Designing a nanobody against the antitoxin YdaS

The target was the bacterial antitoxin YdaS, from an uncultured Caudovirales phage: MSMPKREFVSPAQAVIEAFGTNAEVARIISVSKSTITRWGYDKANKGTDGRVPQKYWPTLLDAARKRKIKLNVRDLAGL

The starting nanobody, numbered sequentially along its chain, was: QVQLVESGGGLVQAGGSLRLSCAASGSISRIFLNGWYRQAPGKQRELVAVIVDSDEKFYADSVEGRSTISSDNAKNTVYLQLSSLKPEDTAVYYCNALVATSPTRLNFSEYWGQGTQVTVSS

Predicted structure:
Amino acid sequence: MSMPKREFVSPAQAVIEAFGTNAEVARIISVSKSTITRWGYDKANKGTDGRVPQKYWPTLLDAARKRKIKLNVRDLAGL
Amino acid sequence: QVQLVESGGGLVQAGGSLRLSCAASGSISRIFLNGWYRQAPGKQRELVAVIVDSDEKFYADSVEGRSTISSDNAKNTVYLQLSSLKPEDTAVYYCNALVATSPTRLNFSEYWGQGTQVTVSS
Repeated sequence: MSMPKREFVSPAQAVIEAFGTNAEVARIISVSKSTITRWGYDKANKGTDGRVPQKYWPTLLDAARKRKIKLNVRDLAGL
Repeated sequence: QVQLVESGGGLVQAGGSLRLSCAASGSISRIFLNGWYRQAPGKQRELVAVIVDSDEKFYADSVEGRSTISSDNAKNTVYLQLSSLKPEDTAVYYCNALVATSPTRLNFSEYWGQGTQVTVSS
């Protein structure tokens, strides 16, 4: 069993923290705020277990670069 | 329409090396990223490596220092070089890509290959 190396922050949470709010993330990728909230849910509740669907990665990374916010593929992939 | 085809898998002894290839074909305007994932029997698929815009590279801790992802843009092909292989690296390896098929709108879709088996014997 590997030792925990850091606080447990999911990719979804990292994105929300980078942009400030669920509402702002939703605006950036043109989805409902509830879609962002569901990223924190398990699959049985139409969530993604904290993962950010790859289809949104290009838009999120572009927005971060334009705003000079530190967010990269490692954060999105949970690496 | 995009197809990804992996190759280069096989049986190798522990300590050995393999180079996996993933060739993309079809209506490709831009490849935003390529990823390599693996799935061992009874386990969930896990990310191994990612290359973004054929440039920035990211690796899972389990393969850091023992793998290299690279790309050949002219051939729309990405490679994963695995070295110092261990029995725990035994898995089916899948490549994926986020690809834009339209030159006028950069709408990216996720594509997956069929997988290539890597078996590392002790």

All structures and outcomes here are computer predictions of binding, not measurements.

The first variant carried F58D in CDR2 of the binder, and by the model it was less likely to bind than the starting design. The swap traded an aromatic ring for a short, negatively charged side chain. Neither design could be placed on the target with confidence, so there were no reliable contacts to explain the difference, and the start remained the parent.

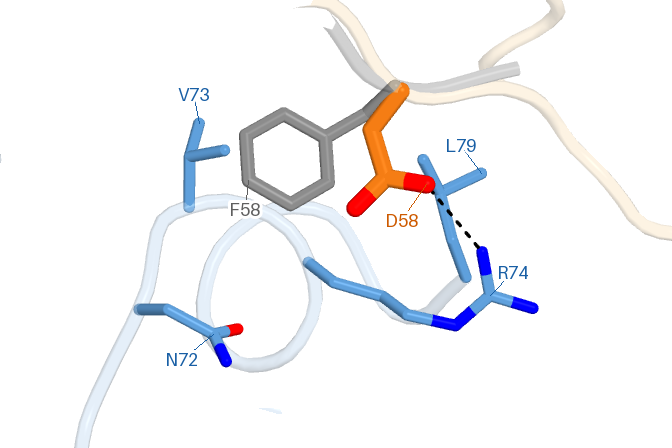
F58D near target N72, V73, R74 and L79, with the old side chain in gray, the new one in orange and target residues in blue. Here and below, any dashes link polar atoms that lie close in one sampled model; the text counts only contacts that most of the models share.

With F58A at the same position, the modelled interface improved. The binder now had a defined pose, in which A58 lay against target R74 and L79. Alanine offers only a methyl group, which suggested that this spot had room for something small and nonpolar but suited neither a ring nor a carboxylate. This variant became the parent.

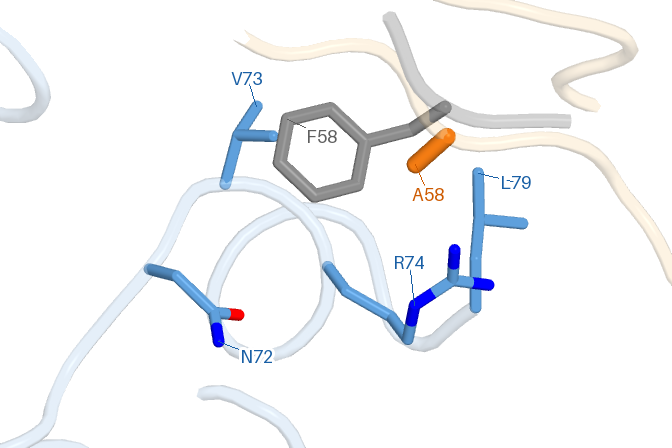
F58A with target N72, V73, R74 and L79.

E110D, in CDR3, was expected to help. The binder's E110 had only grazed target Q54, whereas D110 formed a hydrogen bond with it. Aspartate has the same charge on a shorter arm, which may have placed it better against the glutamine's amide. Elsewhere, binder E56 gained a salt bridge to target R65 and binder Y59 a backbone hydrogen bond to target R74, while the binder's A58 lost touch with target L79. The swap was carried forward.

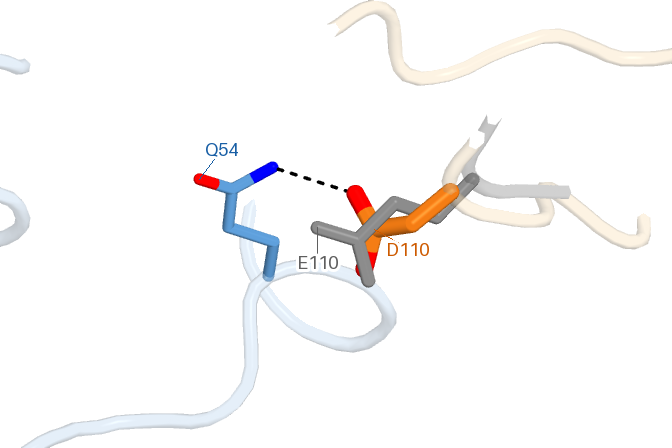
E110D with target Q54.

F32N, E56L and L98K were made together, and the modelled interface deteriorated sharply. In the parent, binder F32 in CDR1 had rested on target W57, P58 and L61, and binder L98 in CDR3 on target Q54 and P58. Binder E56 in CDR2 had paired with target R65, lain against N72 and V73, and hydrogen bonded to the V73 backbone. The variant had no dependable pose. It made two hydrophobic side chains polar and removed a paired charge, so any of the swaps could have been responsible.

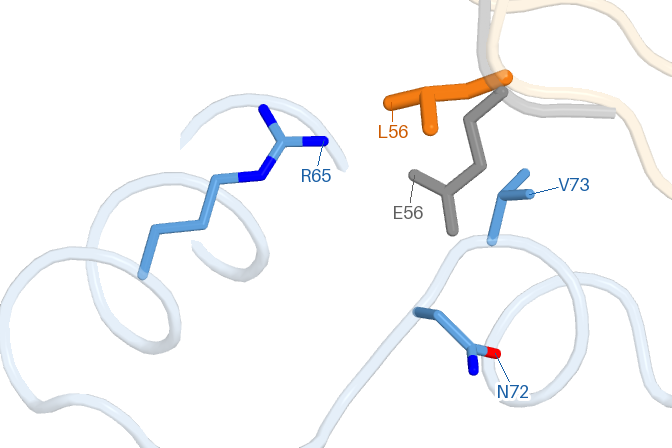
E56L, overlaid on the parent's pose, with target R65, N72 and V73.

D110F left the binder far less likely to bind, by the model. The parent's D110 had hydrogen bonded to target Q54, which a phenylalanine side chain cannot do, and the model could no longer settle on a pose. Since glutamate had also done less well than aspartate here, the position seemed to call for a short polar group.

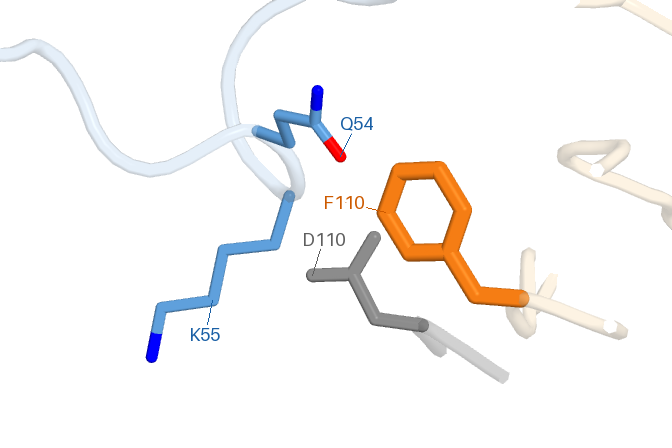
D110F with target Q54 and K55.

The next variant combined F32W, D55G and F108Y, and its modelled interface improved. Binder W32 covered target W57, P58 and L61, as F32 had, and binder Y108 in CDR3 kept the contact of F108 with target P58. Binder position 55, in CDR2, had no lasting contact before or after, while binder L98 newly reached target K55. Aromatic rings sit well against proline and tryptophan, and larger ones may have covered that surface more fully, but no swap was tested alone. All three passed into the new parent.

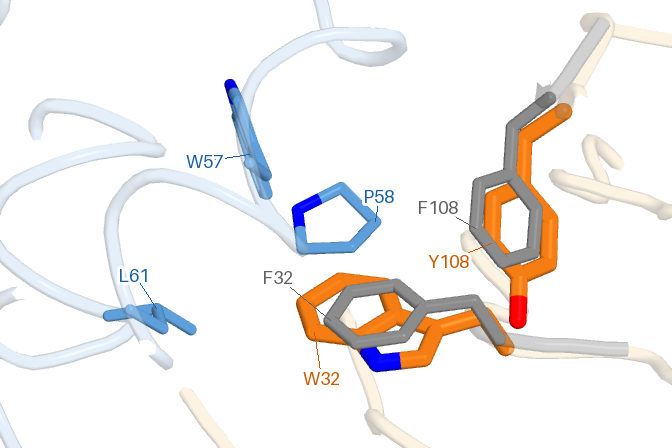
F32W and F108Y with target W57, P58 and L61.

L33Y, in CDR1, was expected to hurt a great deal. The binder's L33 had sat against target Q54 and W57, and Y33 touched the same residues, so the contacts did not explain the loss. Possibly the long, rigid ring fitted poorly in a space that suited leucine.

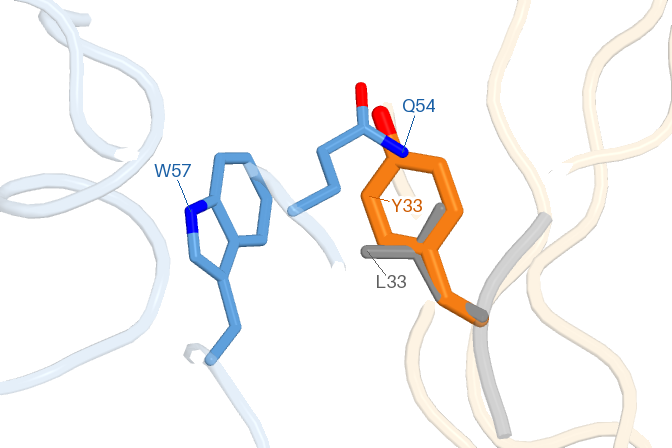
L33Y with target Q54 and W57.

A58I, N96S and L98Q together made binding much less likely in the model. In the parent, binder A58 had touched target R74, binder N96 in CDR3 had hydrogen bonded to target Q54, and binder L98 had lain across target Q54, K55 and P58. No reliable pose remained. Isoleucine added bulk, serine shortened the reach of a hydrogen-bonding group, and glutamine made a hydrophobic contact polar, but their effects could not be separated.

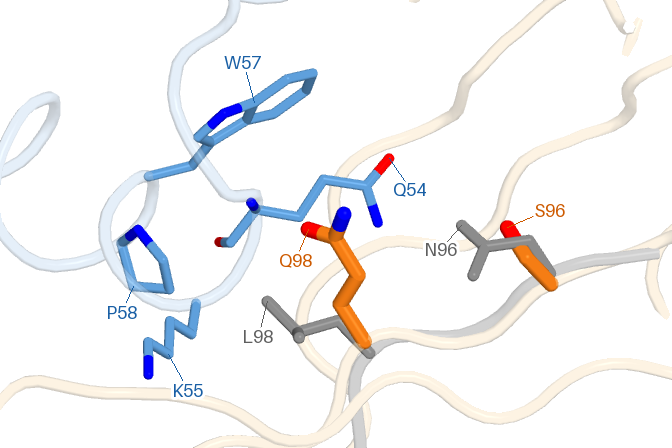
L98Q and N96S, overlaid on the parent's pose, with target Q54, K55, W57 and P58.

When L33Y, L98Q and Y108R were combined, the modelled interface deteriorated severely. The parent's L33, L98 and Y108 had between them covered target Q54, K55, W57 and P58, and the variant could not be placed with confidence. L33Y had already been costly alone, so this result said little about the other swaps, although a flexible, charged arginine seemed a poor substitute for a ring lying on proline.

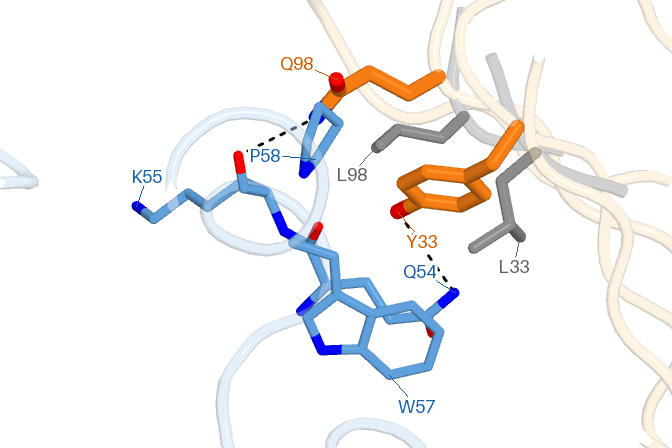
L98Q and L33Y with target Q54, K55, W57 and P58.

I28T, in CDR1, left the modelled interface about as good as before. Neither isoleucine nor threonine held a steady contact with the target. The contact of binder L33 with target Q54 and the salt bridge from binder E56 to target R65 both dropped out, which suggested that neither was essential. The parent was kept.

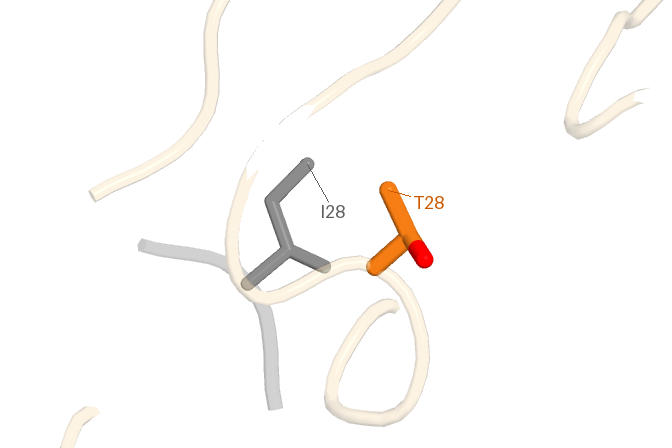
I28T, with no target residue near enough to be drawn.

R30N, also in CDR1, was expected neither to help nor to hurt. This binder position had no persistent contact with either side chain, probably why losing its charge mattered so little. Binder Y108 picked up target K55, and the same L33 and E56 contacts lapsed as in the previous variant. The swap was not adopted.

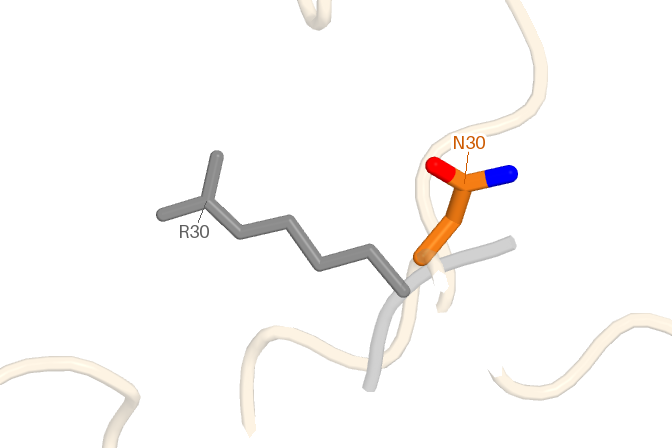
R30N, with no target residue within drawing distance.

After N34T in CDR1, the binder was about as likely to bind as its parent, by the model. One small polar side chain replaced another, and neither engaged the target consistently. Only the contact between binder L33 and target Q54 went missing, and the parent stayed.

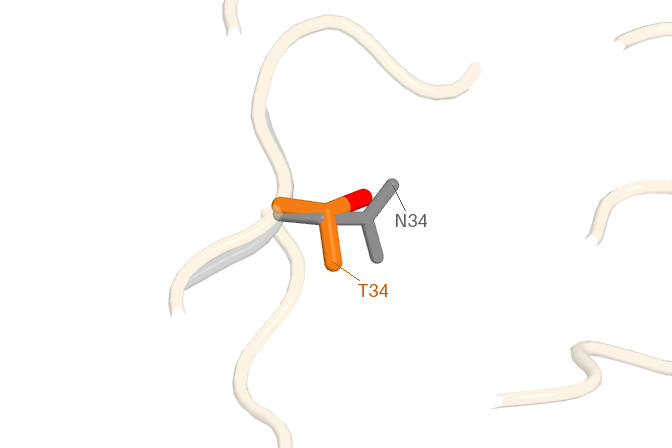
N34T, with no target residue close enough to show.

A58V caused a steep deterioration of the modelled interface. The binder's A58 had touched only target R74, while V58 reached V73, R74 and L79. However, binder L33 lost target Q54, and binder E56 lost both its salt bridge to target R65 and its hydrogen bond to the target V73 backbone. The first two losses had been tolerated before, making the backbone bond the more telling one. The branched valine may have pushed CDR2 out of position, consistent with alanine faring best of all the residues tried here. Touching more of the target did not mean fitting it better.

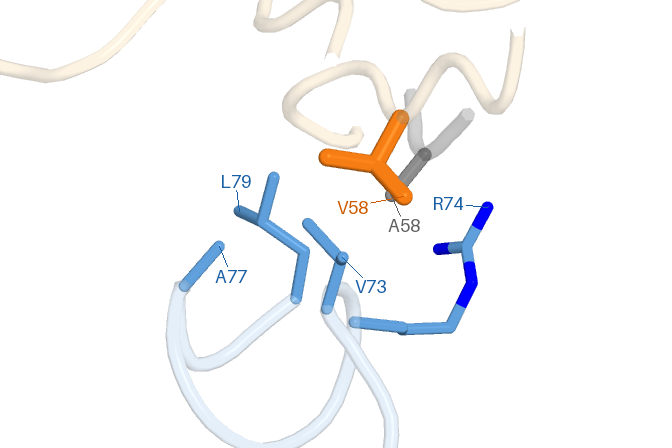
A58V with target V73, R74, A77 and L79.

N96Y, L98Y and D110N, all in CDR3, were together expected to hurt badly. The parent's N96 and D110 had hydrogen bonded to target Q54, with binder L98 lying against that same glutamine and target K55 and P58. The variant had no trustworthy pose. Two tyrosines may have crowded Q54, or the neutral asparagine may have been a weaker partner than aspartate; the combination could not tell these apart.

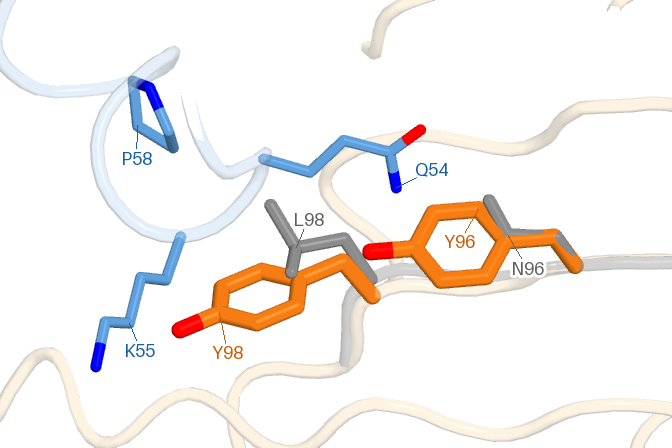
L98Y and N96Y, overlaid on the parent's pose, with target Q54, K55 and P58.

S54D, in CDR2, made no appreciable difference to predicted binding. The binder's S54 had no steady partner, and D54 just brushed target R65 without forming a salt bridge, so the opposite charges apparently gained little. Binder L33 lost target Q54 and binder L98 lost target K55. The parent was retained.

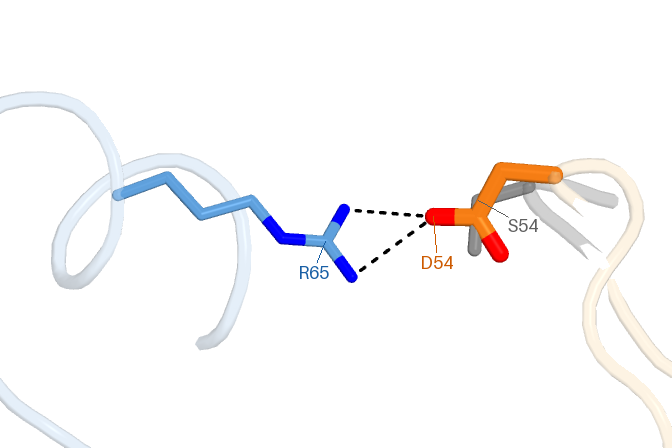
S54D with target R65.

With K57Q in CDR2, the modelled interface held level. Lysine and glutamine at this binder position both made only glancing contact with target V73, so the charge seemed unimportant, and the swap was not kept.

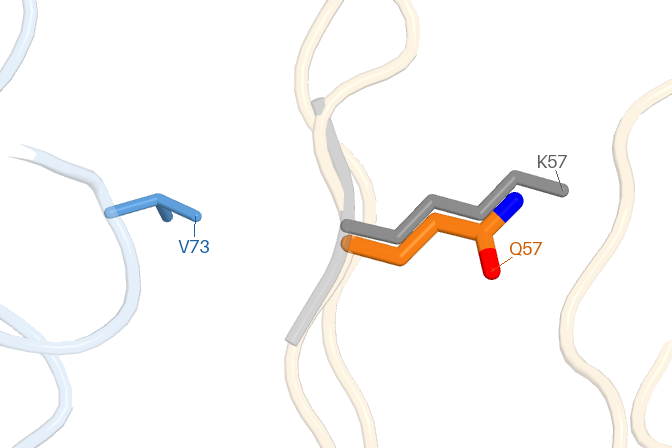
K57Q with target V73.

The best design overall carried F32W, D55G, F58A, F108Y and E110D. By the model it was far more likely to bind than the start, though its interface was predicted with only moderate confidence.

Its sequence was: QVQLVESGGGLVQAGGSLRLSCAASGSISRIWLNGWYRQAPGKQRELVAVIVDSGEKAYADSVEGRSTISSDNAKNTVYLQLSSLKPEDTAVYYCNALVATSPTRLNYSDYWGQGTQVTVSS

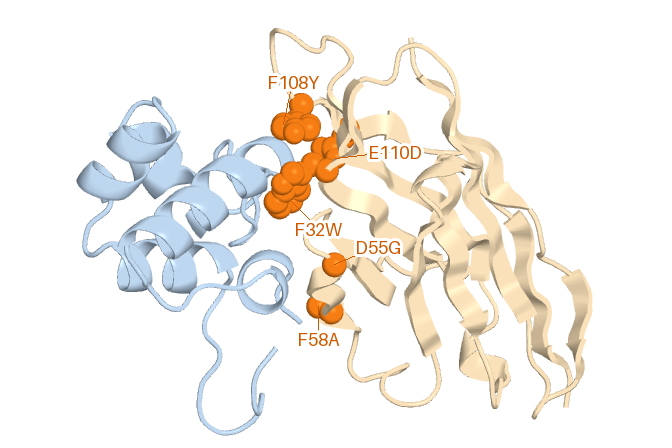
The final complex, with the target in pale blue, the binder in pale orange and the side chains that differ from the start as orange spheres.

On the target's helical surface formed by Q54, K55, W57, P58 and L61, the predictions favored hydrophobic cover: aromatic rings at binder positions 32 and 108, and leucines at 33 and 98. Target Q54 drew hydrogen bonds from binder N96, D110 and the framework residue Y37, with aspartate the best residue tried at 110. The preferences at 32, 96, 98 and 108 were less certain, because those positions only changed in combination.

Along the target stretch from R65 to L79, the predictions favored a small alanine at binder position 58, with acidic side chains meeting the arginines. Binder E56 paired with target R65 and bonded to the V73 backbone, while framework D61 and E64 paired with target R74, which also bonded to the backbone of binder Y59. Binder V52 lay against target V73, and binder L47 against target A77 and L79. Of these positions, only 58 was tested alone.

The swaps tried at binder positions 28, 30, 34, 54 and 57 made little predicted difference. What the predictions advised avoiding was a side chain larger than alanine at binder position 58, tyrosine at 33, phenylalanine at 110 and, more tentatively, polar or bulky replacements for the leucine at 98.